Side-chain replacements in a minibinder against UPF0346 protein Q75_08070

An arginine sitting in a loop, just past a helix and just before a pair of glycines, is the most distinctive residue of this site. The target was UPF0346 protein Q75_08070 from Bacillus coahuilensis (the sequence may cover only one domain), and the binder was a helical miniprotein of 91 residues. All structures and binding effects here were computed, and none was measured.

Target sequence: MRKSFYHFLMRYRGGRPGDDISEFAEAAFLDHGFPKATEDYHEICHYLELNGDYLSSMTTFDKVYEEYLIWEK

Starting binder: SITKEQIIQILRDQFNAMRDAGLISQDDVEDQMDAVEHNVRRAPVESLEEAEKALQTGLETAGDLLSELVPPATFERYAEEARAAFRRAAN

The predicted pose of the binder on its target:
């Protein structure tokens, strides 16, 4: 079983327009450079700060990451 | 009309078929179903077009997440069966 953050995030694809988490998931799916194998918060955060123009707020990432930690355990 | 439950069942049938063919484990089916159910239940499914998009999103996501276990060409055969089942349900 893979437990990467990317694998968890993909569950949010296909949401309603204006859903910021769903928009993040869609953009990450299209982002060929997204670090799909990592679970490290700071590594993903650093990536998004440099390459995540599609993400309007890091708050969206933080919300999903907190859910990921709960789901993983 | 096509319901969220019908979309979920169409996808489940294909994951089960891949398991029966030896391509993925039961654990893999359960992981995919967890993601797909969450995916479809969040999606708008109020028209045939929205229902078809929800199915397509589920198939694309599964193809990506299973790519290390199921070759893309093989996965596409199961995806075509899902689309055929969708079309039958839509008639």
């Amino acid at each position: 079983m893979r437990k990467s953050f990317y694998h968890f995030l993909m569950r949010y694809r296909g949401g309603r327009p204006g859903d910021d988490i769903s928009e993040f998931a869609e953009a990450a799916f299209l982002d060929h450079g997204f670090p799909k194998a990592t679970e490290d918060y700071h590594e993903i955060c650093h990536y998004l700060e440099l390459n995540g123009d599609y993400l309007s707020s890091m708050t969206t990432f933080d919300k999903v990451y907190e859910e990921y930690l709960i789901w993983e355990k | 009309s096509i319901t969220k439950e019908q979309i979920i069942q169409i996808l489940r049938d294909q994951f089960n078929a891949m398991r029966d063919a030896g391509l993925i484990s039961q654990d893999d089916v359960e992981d995919q179903m967890d993601a797909v159910e969450h995916n479809v239940r969040r999606a708008p499914v109020e028209s045939l077009e929205e229902a078809e998009k929800a199915l397509q999103t589920g198939l694309e996501t599964a193809g990506d997440l299973l790519s290390e276990l199921v070759p893309p060409a093989t996965f596409e055969r199961y995806a075509e069966e899902a689309r055929a089942a969708f079309r039958r349900a839509a008639n």

The binder faced the target with its second and third helices. From helix 2, Asp34 formed a salt bridge with the target's Arg11, His38 and Asn39 hydrogen-bonded to the target's backbone, and Arg42 reached the target's Tyr12, Asp19 and Ser22. From helix 3, Thr57, Glu60 and Thr61 gathered around the loop arginine, Arg13, while Asp64 and Leu65 met the target's Tyr6, His7, Met10, Phe29 and Lys36 between them. Each design made one replacement in the baseline, meaning the best binder up to that point, and was compared with it.

Design 1. In the D27E variant, predicted binding was about as strong as in the baseline. Asp27, on the binder's helix 2, had no lasting contact with the target. Glutamate kept the negative charge and added a methylene, which let it just graze the target's Met1. So light a touch on a chain end was probably worth little, and the baseline kept Asp27.

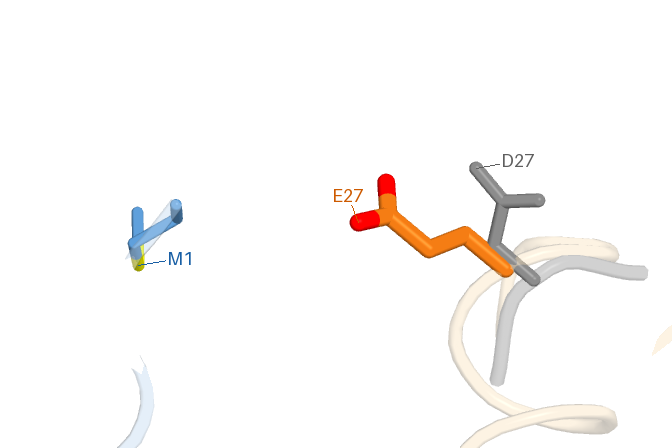
D27E near the target's Met1, with the old side chain in gray, the new one in orange and target residues in blue. Only one of the repeated predictions is pictured each time, with dashes for its possible hydrogen bonds; some don't hold up in repeat predictions, and the text doesn't count them.

Design 2. The modeled complex suggested that M18L left binding essentially unchanged. Position 18 lay on the binder's helix 1, and neither methionine nor leucine engaged the target from there. Swapping one hydrophobic residue for another of similar size presumably left the binding face alone. Met18 stayed.

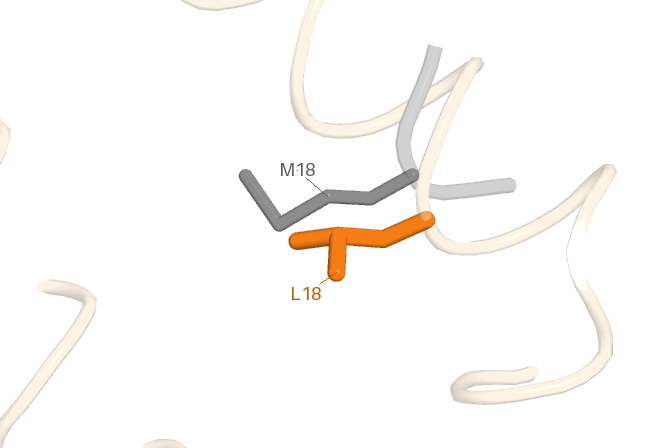
M18L, with no target residue near enough to be drawn.

Design 3. A35V seemed, in the prediction, to help binding. Ala35 on the binder's helix 2 had only brushed the target's Arg11, whereas valine rested against His7, Met10 and Arg11. Those residues share one face of a target helix, where a ring, a thioether and the aliphatic stem of an arginine offer a surface that a nonpolar group can cover. Valine's extra methyl groups likely filled space that alanine had left empty. A35V entered the baseline.

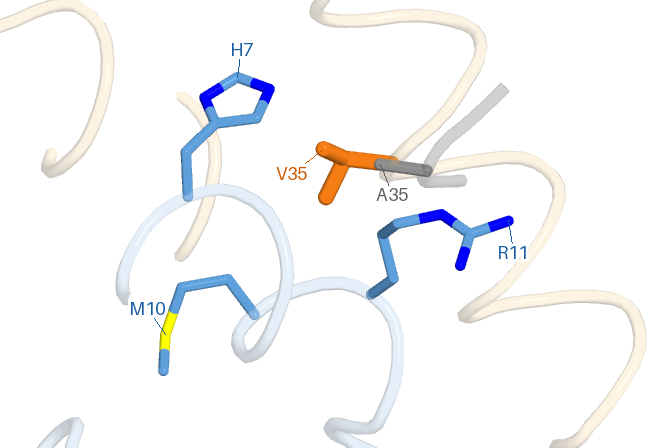
A35V with the target's His7, Met10 and Arg11.

Design 4. The T61I variant was predicted to associate with the target less readily than the baseline did. Thr61, on the binder's helix 3, lay against the target's Met10 and hydrogen-bonded to Arg13. Isoleucine touched both residues but had no hydroxyl to make that bond. On helix 2, hydrogen bonds also disappeared from His38 to the target's Arg11 backbone, from Asn39 to the Met10 backbone and from Arg42 to Ser22. New contacts from Asp31 to the target's Met1 and from Asn39 to Arg11 apparently could not make up for the lost polar bonding. Thr61 was retained.

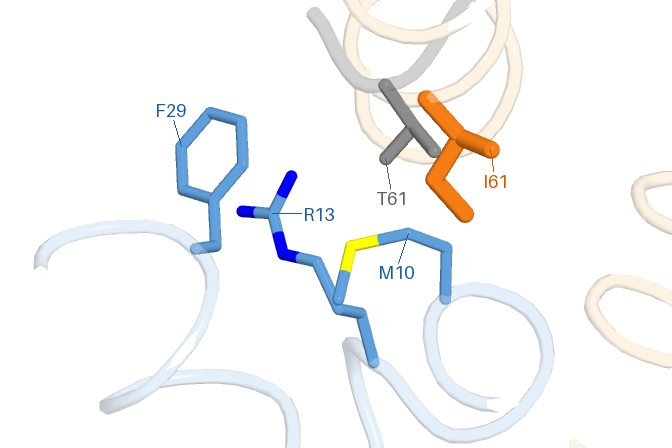
T61I with the target's Met10, Arg13 and Phe29.

Design 5. With T61W, the predicted hold on the target was far weaker than in the baseline. The calculation could not place this binder on the target with any certainty, so there were no reliable new contacts to compare with those of threonine. A plausible reading is that the bulky indole did not fit the space by the target's Met10 and Arg13, and could not stand in for the hydroxyl. The replacement was dropped.

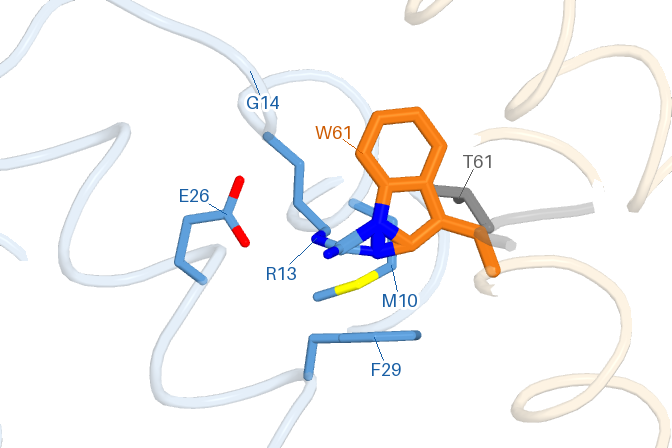
T61W with the target's Met10, Arg13, Gly14, Glu26 and Phe29.

Design 6. Modeling indicated that Q32L tightened binding relative to the baseline. Gln32 on the binder's helix 2 had made only glancing contact with the target's His7. Leucine instead settled against the target's Met1, and the binder's Asp28 and Asp31 came into contact with that methionine too. Leucine is a natural partner for methionine, and it may have helped gather the target's N-terminus onto the helix. The gain came despite the binder's His38 losing its bond to the Arg11 backbone and Leu65 losing touch with the target's Met10. Q32L joined A35V in the baseline.

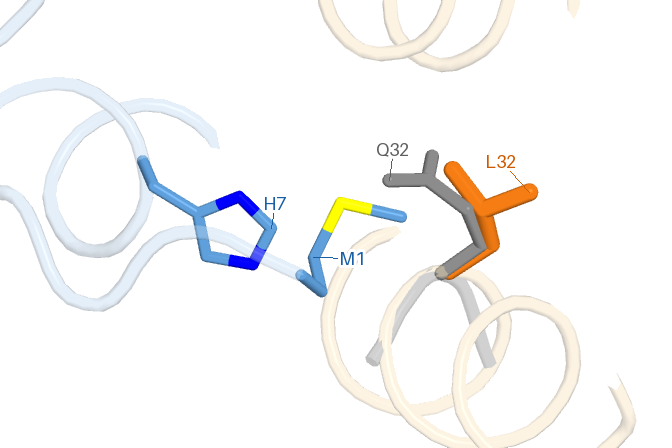
Q32L with the target's Met1 and His7.

Design 7. A84R looked neutral for predicted binding. Position 84 lay on the binder's helix 4, away from the interface, and even the long arginine found no regular partner on the target. The added positive charge seemed to matter little at that distance, and Ala84 remained.

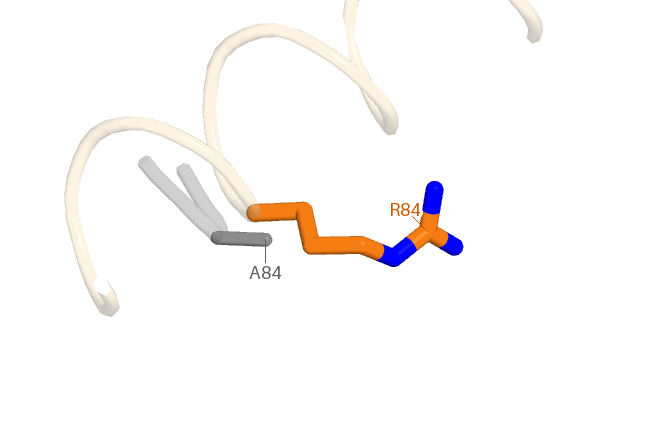
A84R, with no target residue within drawing range.

Design 8. The target was expected to bind the N39E variant less readily than the baseline. Asn39, on the binder's helix 2, had hydrogen-bonded to the target's backbone at Met10, Arg11 and Arg13, where the helix gives way to the loop. Glutamate lay against Arg11 and Arg13, but its only hydrogen bond was a main-chain one with Arg11. The binder's His38 regained its bond to the Arg11 backbone without rescuing the design. An acid might look attractive beside arginines, but the end of a helix exposes carbonyl oxygens, and asparagine's amide can donate hydrogen bonds to them while a carboxylate cannot. That difference probably explained the loss, and Asn39 stayed.

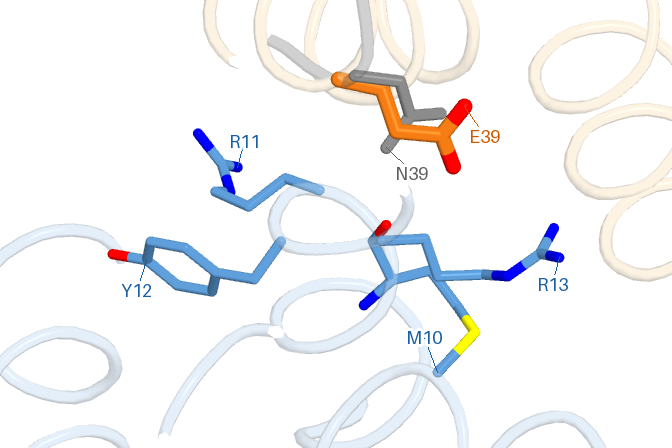
N39E with the target's Met10, Arg11, Tyr12 and Arg13.

Design 9. In the T57E variant, the computed interaction was much weaker than in the baseline. Thr57 on the binder's helix 3 had leaned against the target's Arg13. Glutamate gave up that contact and ended up close to the target's Glu26, so repulsion between like charges was the likely cause. Elsewhere the binder's His38 bonded to the Arg11 backbone and Leu66 reached the target's Met1, but the design still fell well short and was discarded.

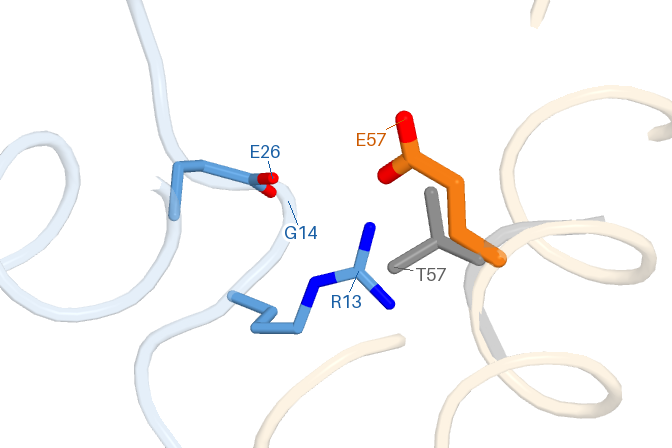
T57E with the target's Arg13, Gly14 and Glu26.

Design 10. The model suggested that D64E made no real difference to binding. Asp64, on the binder's helix 3, formed a salt bridge with the target's Lys36, hydrogen-bonded to Tyr6 and lay against Tyr6 and Phe29. Glutamate preserved the salt bridge and both aromatic contacts but lost the hydrogen bond, while the binder's Val35 slipped away from the target's His7. The charge and the packing may therefore have mattered more than the exact length of the acid. The baseline kept Asp64.

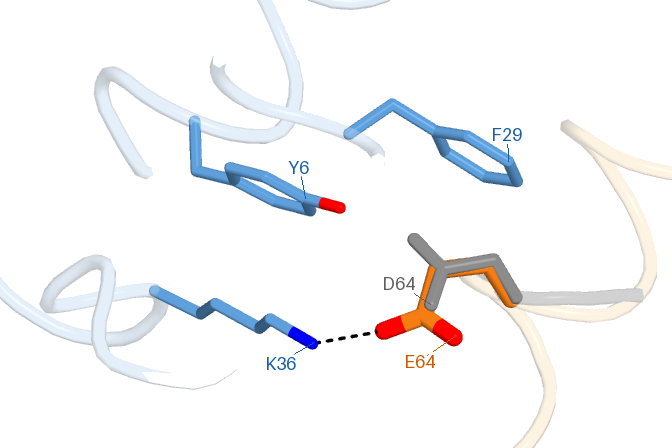
D64E with the target's Tyr6, Phe29 and Lys36.

Design 11. T61S appeared to leave predicted binding where it was. Serine lacks threonine's methyl group, and it lost the contact with the target's Met10, but it still hydrogen-bonded to Arg13. The binder's Asn39 also came to rest against Arg13, and Thr57 gained a backbone hydrogen bond with it. Set beside the isoleucine result, this suggested that the hydroxyl was the more valuable part of Thr61. With no gain to be had, threonine stayed.

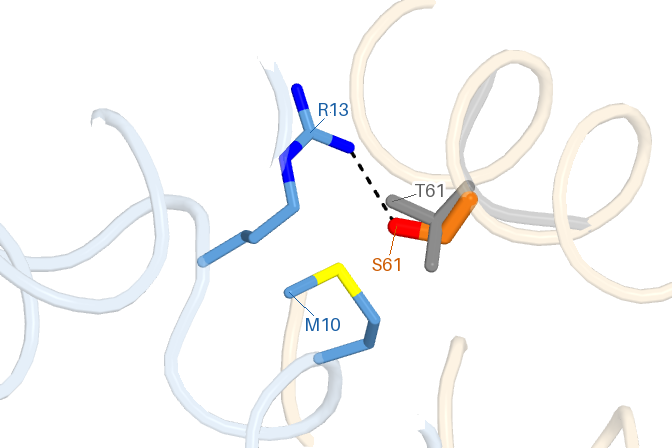
T61S with the target's Met10 and Arg13.

Design 12. The T61A variant was predicted to associate far less readily than the baseline. Alanine lost both the Met10 contact and the hydrogen bond, and only skimmed the target's Arg13. The binder's Leu65 shifted from the target's Tyr6 toward Met1, Asp31 gained a salt bridge with the target's Lys3, and His38 bonded to the Arg11 backbone, but these did not compensate. Alanine differs from the tolerated serine only by the hydroxyl, which made this the clearest evidence that the bond to Arg13 mattered. Thr61 was kept.

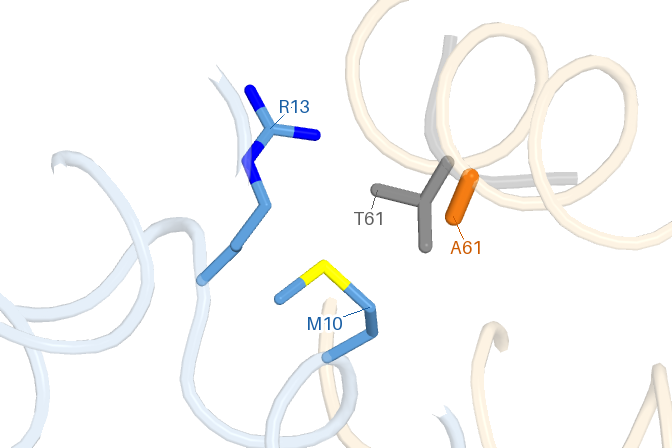
T61A with the target's Met10 and Arg13.

Design 13. For E60M, computed binding was roughly as strong as the baseline's. Glu60 on the binder's helix 3 had formed a salt bridge with the target's Arg13, and methionine exchanged this for contact with the target's Phe29. Either the new nonpolar contact repaid the lost ion pair, or neither contributed much. Glu60 remained in place.

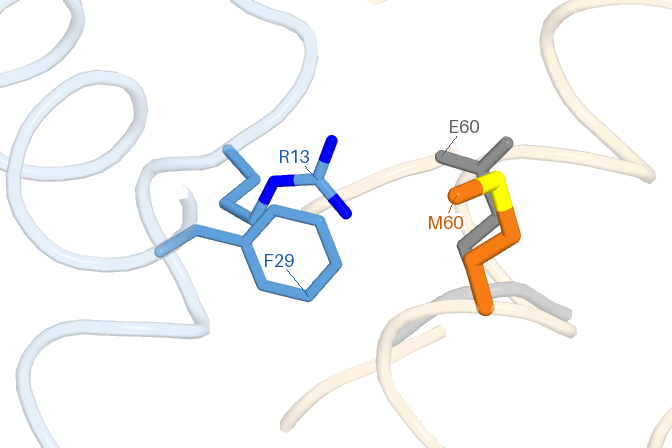
E60M with the target's Arg13 and Phe29.

Design 14. According to the modeled complex, E68D neither tightened nor loosened binding appreciably. Glu68, further along the binder's helix 3, had formed a salt bridge with the target's Arg2, and the shorter aspartate no longer reached the target. Ion pairs at the rim of an interface compete with water and often add little, which could explain why this one was expendable. The baseline kept Glu68.

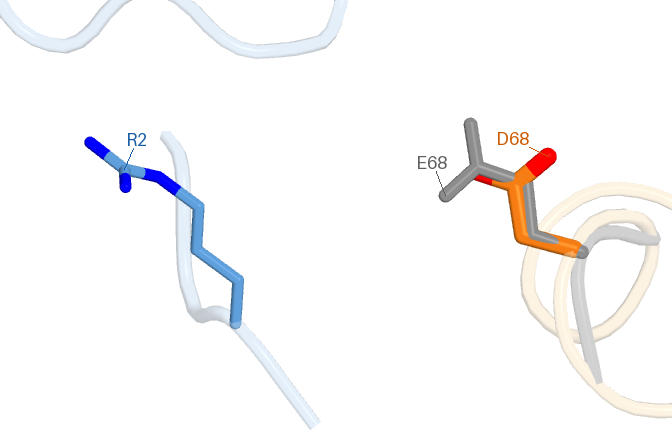
E68D with the target's Arg2.

Design 15. D27E, now made in a baseline carrying A35V and Q32L, seemed to improve predicted binding. Neither aspartate nor glutamate held a persistent contact with the target here, so the contacts did not explain the gain. Glutamate generally favors helices more than aspartate does and might have steadied helix 2. However, the same replacement had been neutral in design 1, so the benefit may have depended on the other replacements or reflected variation in the prediction. D27E was carried forward.

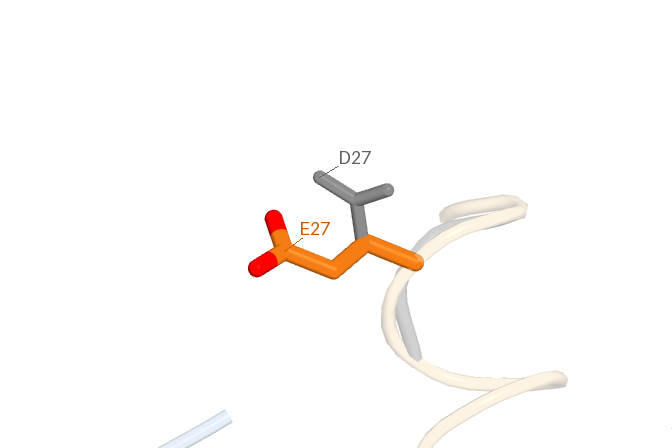
D27E in the later baseline, with no target residue close enough to show.

Design 16. The L65M variant was predicted to engage the target less readily than the baseline. Leu65 on the binder's helix 3 had nestled against the target's Tyr6 and His7. Methionine kept His7 but traded Tyr6 for Met1. The binder's Val35 also lost contact with His7, although Asp34 gained a hydrogen bond to the target's Trp71. Branched leucine probably fitted against these rings better than the more flexible methionine did, and Leu65 was retained.

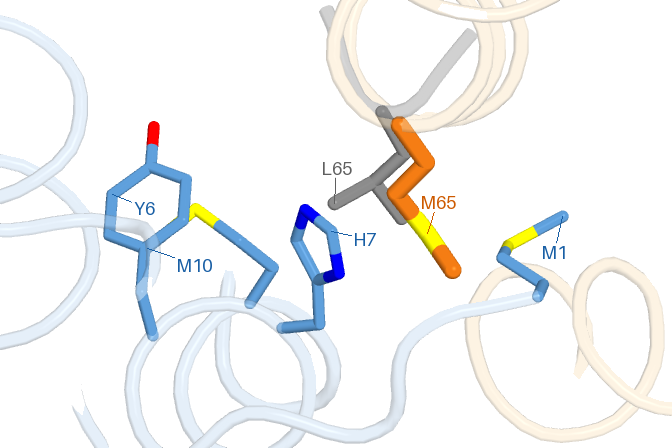
L65M with the target's Met1, Tyr6, His7 and Met10.

The best binder overall was design 15, which combined A35V, Q32L and D27E. Its predicted binding was far better than that of the starting binder, and its interface was modeled with confidence.

Final binder: SITKEQIIQILRDQFNAMRDAGLISQEDVEDLMDVVEHNVRRAPVESLEEAEKALQTGLETAGDLLSELVPPATFERYAEEARAAFRRAAN

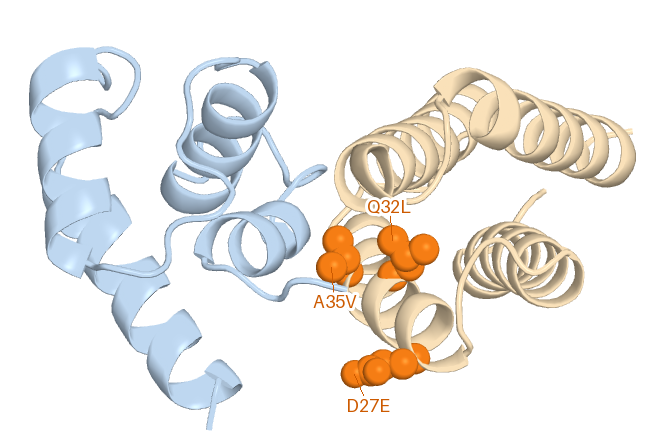
The whole final complex, with the target in pale blue, the binder in pale orange and the side chains that differ from the start as orange spheres.

For this target, the predictions favored a binder that paired precise hydrogen bonding around Arg13 with nonpolar cover for the nearby helix and N-terminus. Binder position 61 needed a small side chain with a hydroxyl, threonine or serine, and position 39 did better with asparagine's amide facing the target's backbone. The preferred nonpolar residues were valine at 35 against the target's His7, Met10 and Arg11, leucine at 32 against Met1, and leucine at 65 against Tyr6 and His7. Either acid served at 64 opposite the target's Lys36. The binder's Asp34 and Arg42 formed salt bridges with the target's Arg11 and Asp19, though their worth went untested.

The salt bridges from binder positions 60 and 68 looked dispensable, the replacements at 18 and 84 made no predicted difference, and glutamate at 27 was a context-dependent preference at best. The predictions argued against removing the hydroxyl or adding bulk at 61, against methionine at 65, and against glutamate at 39 or 57. At those last two positions the target's arginines were close by, but an acid also had to face backbone carbonyls or the target's Glu26.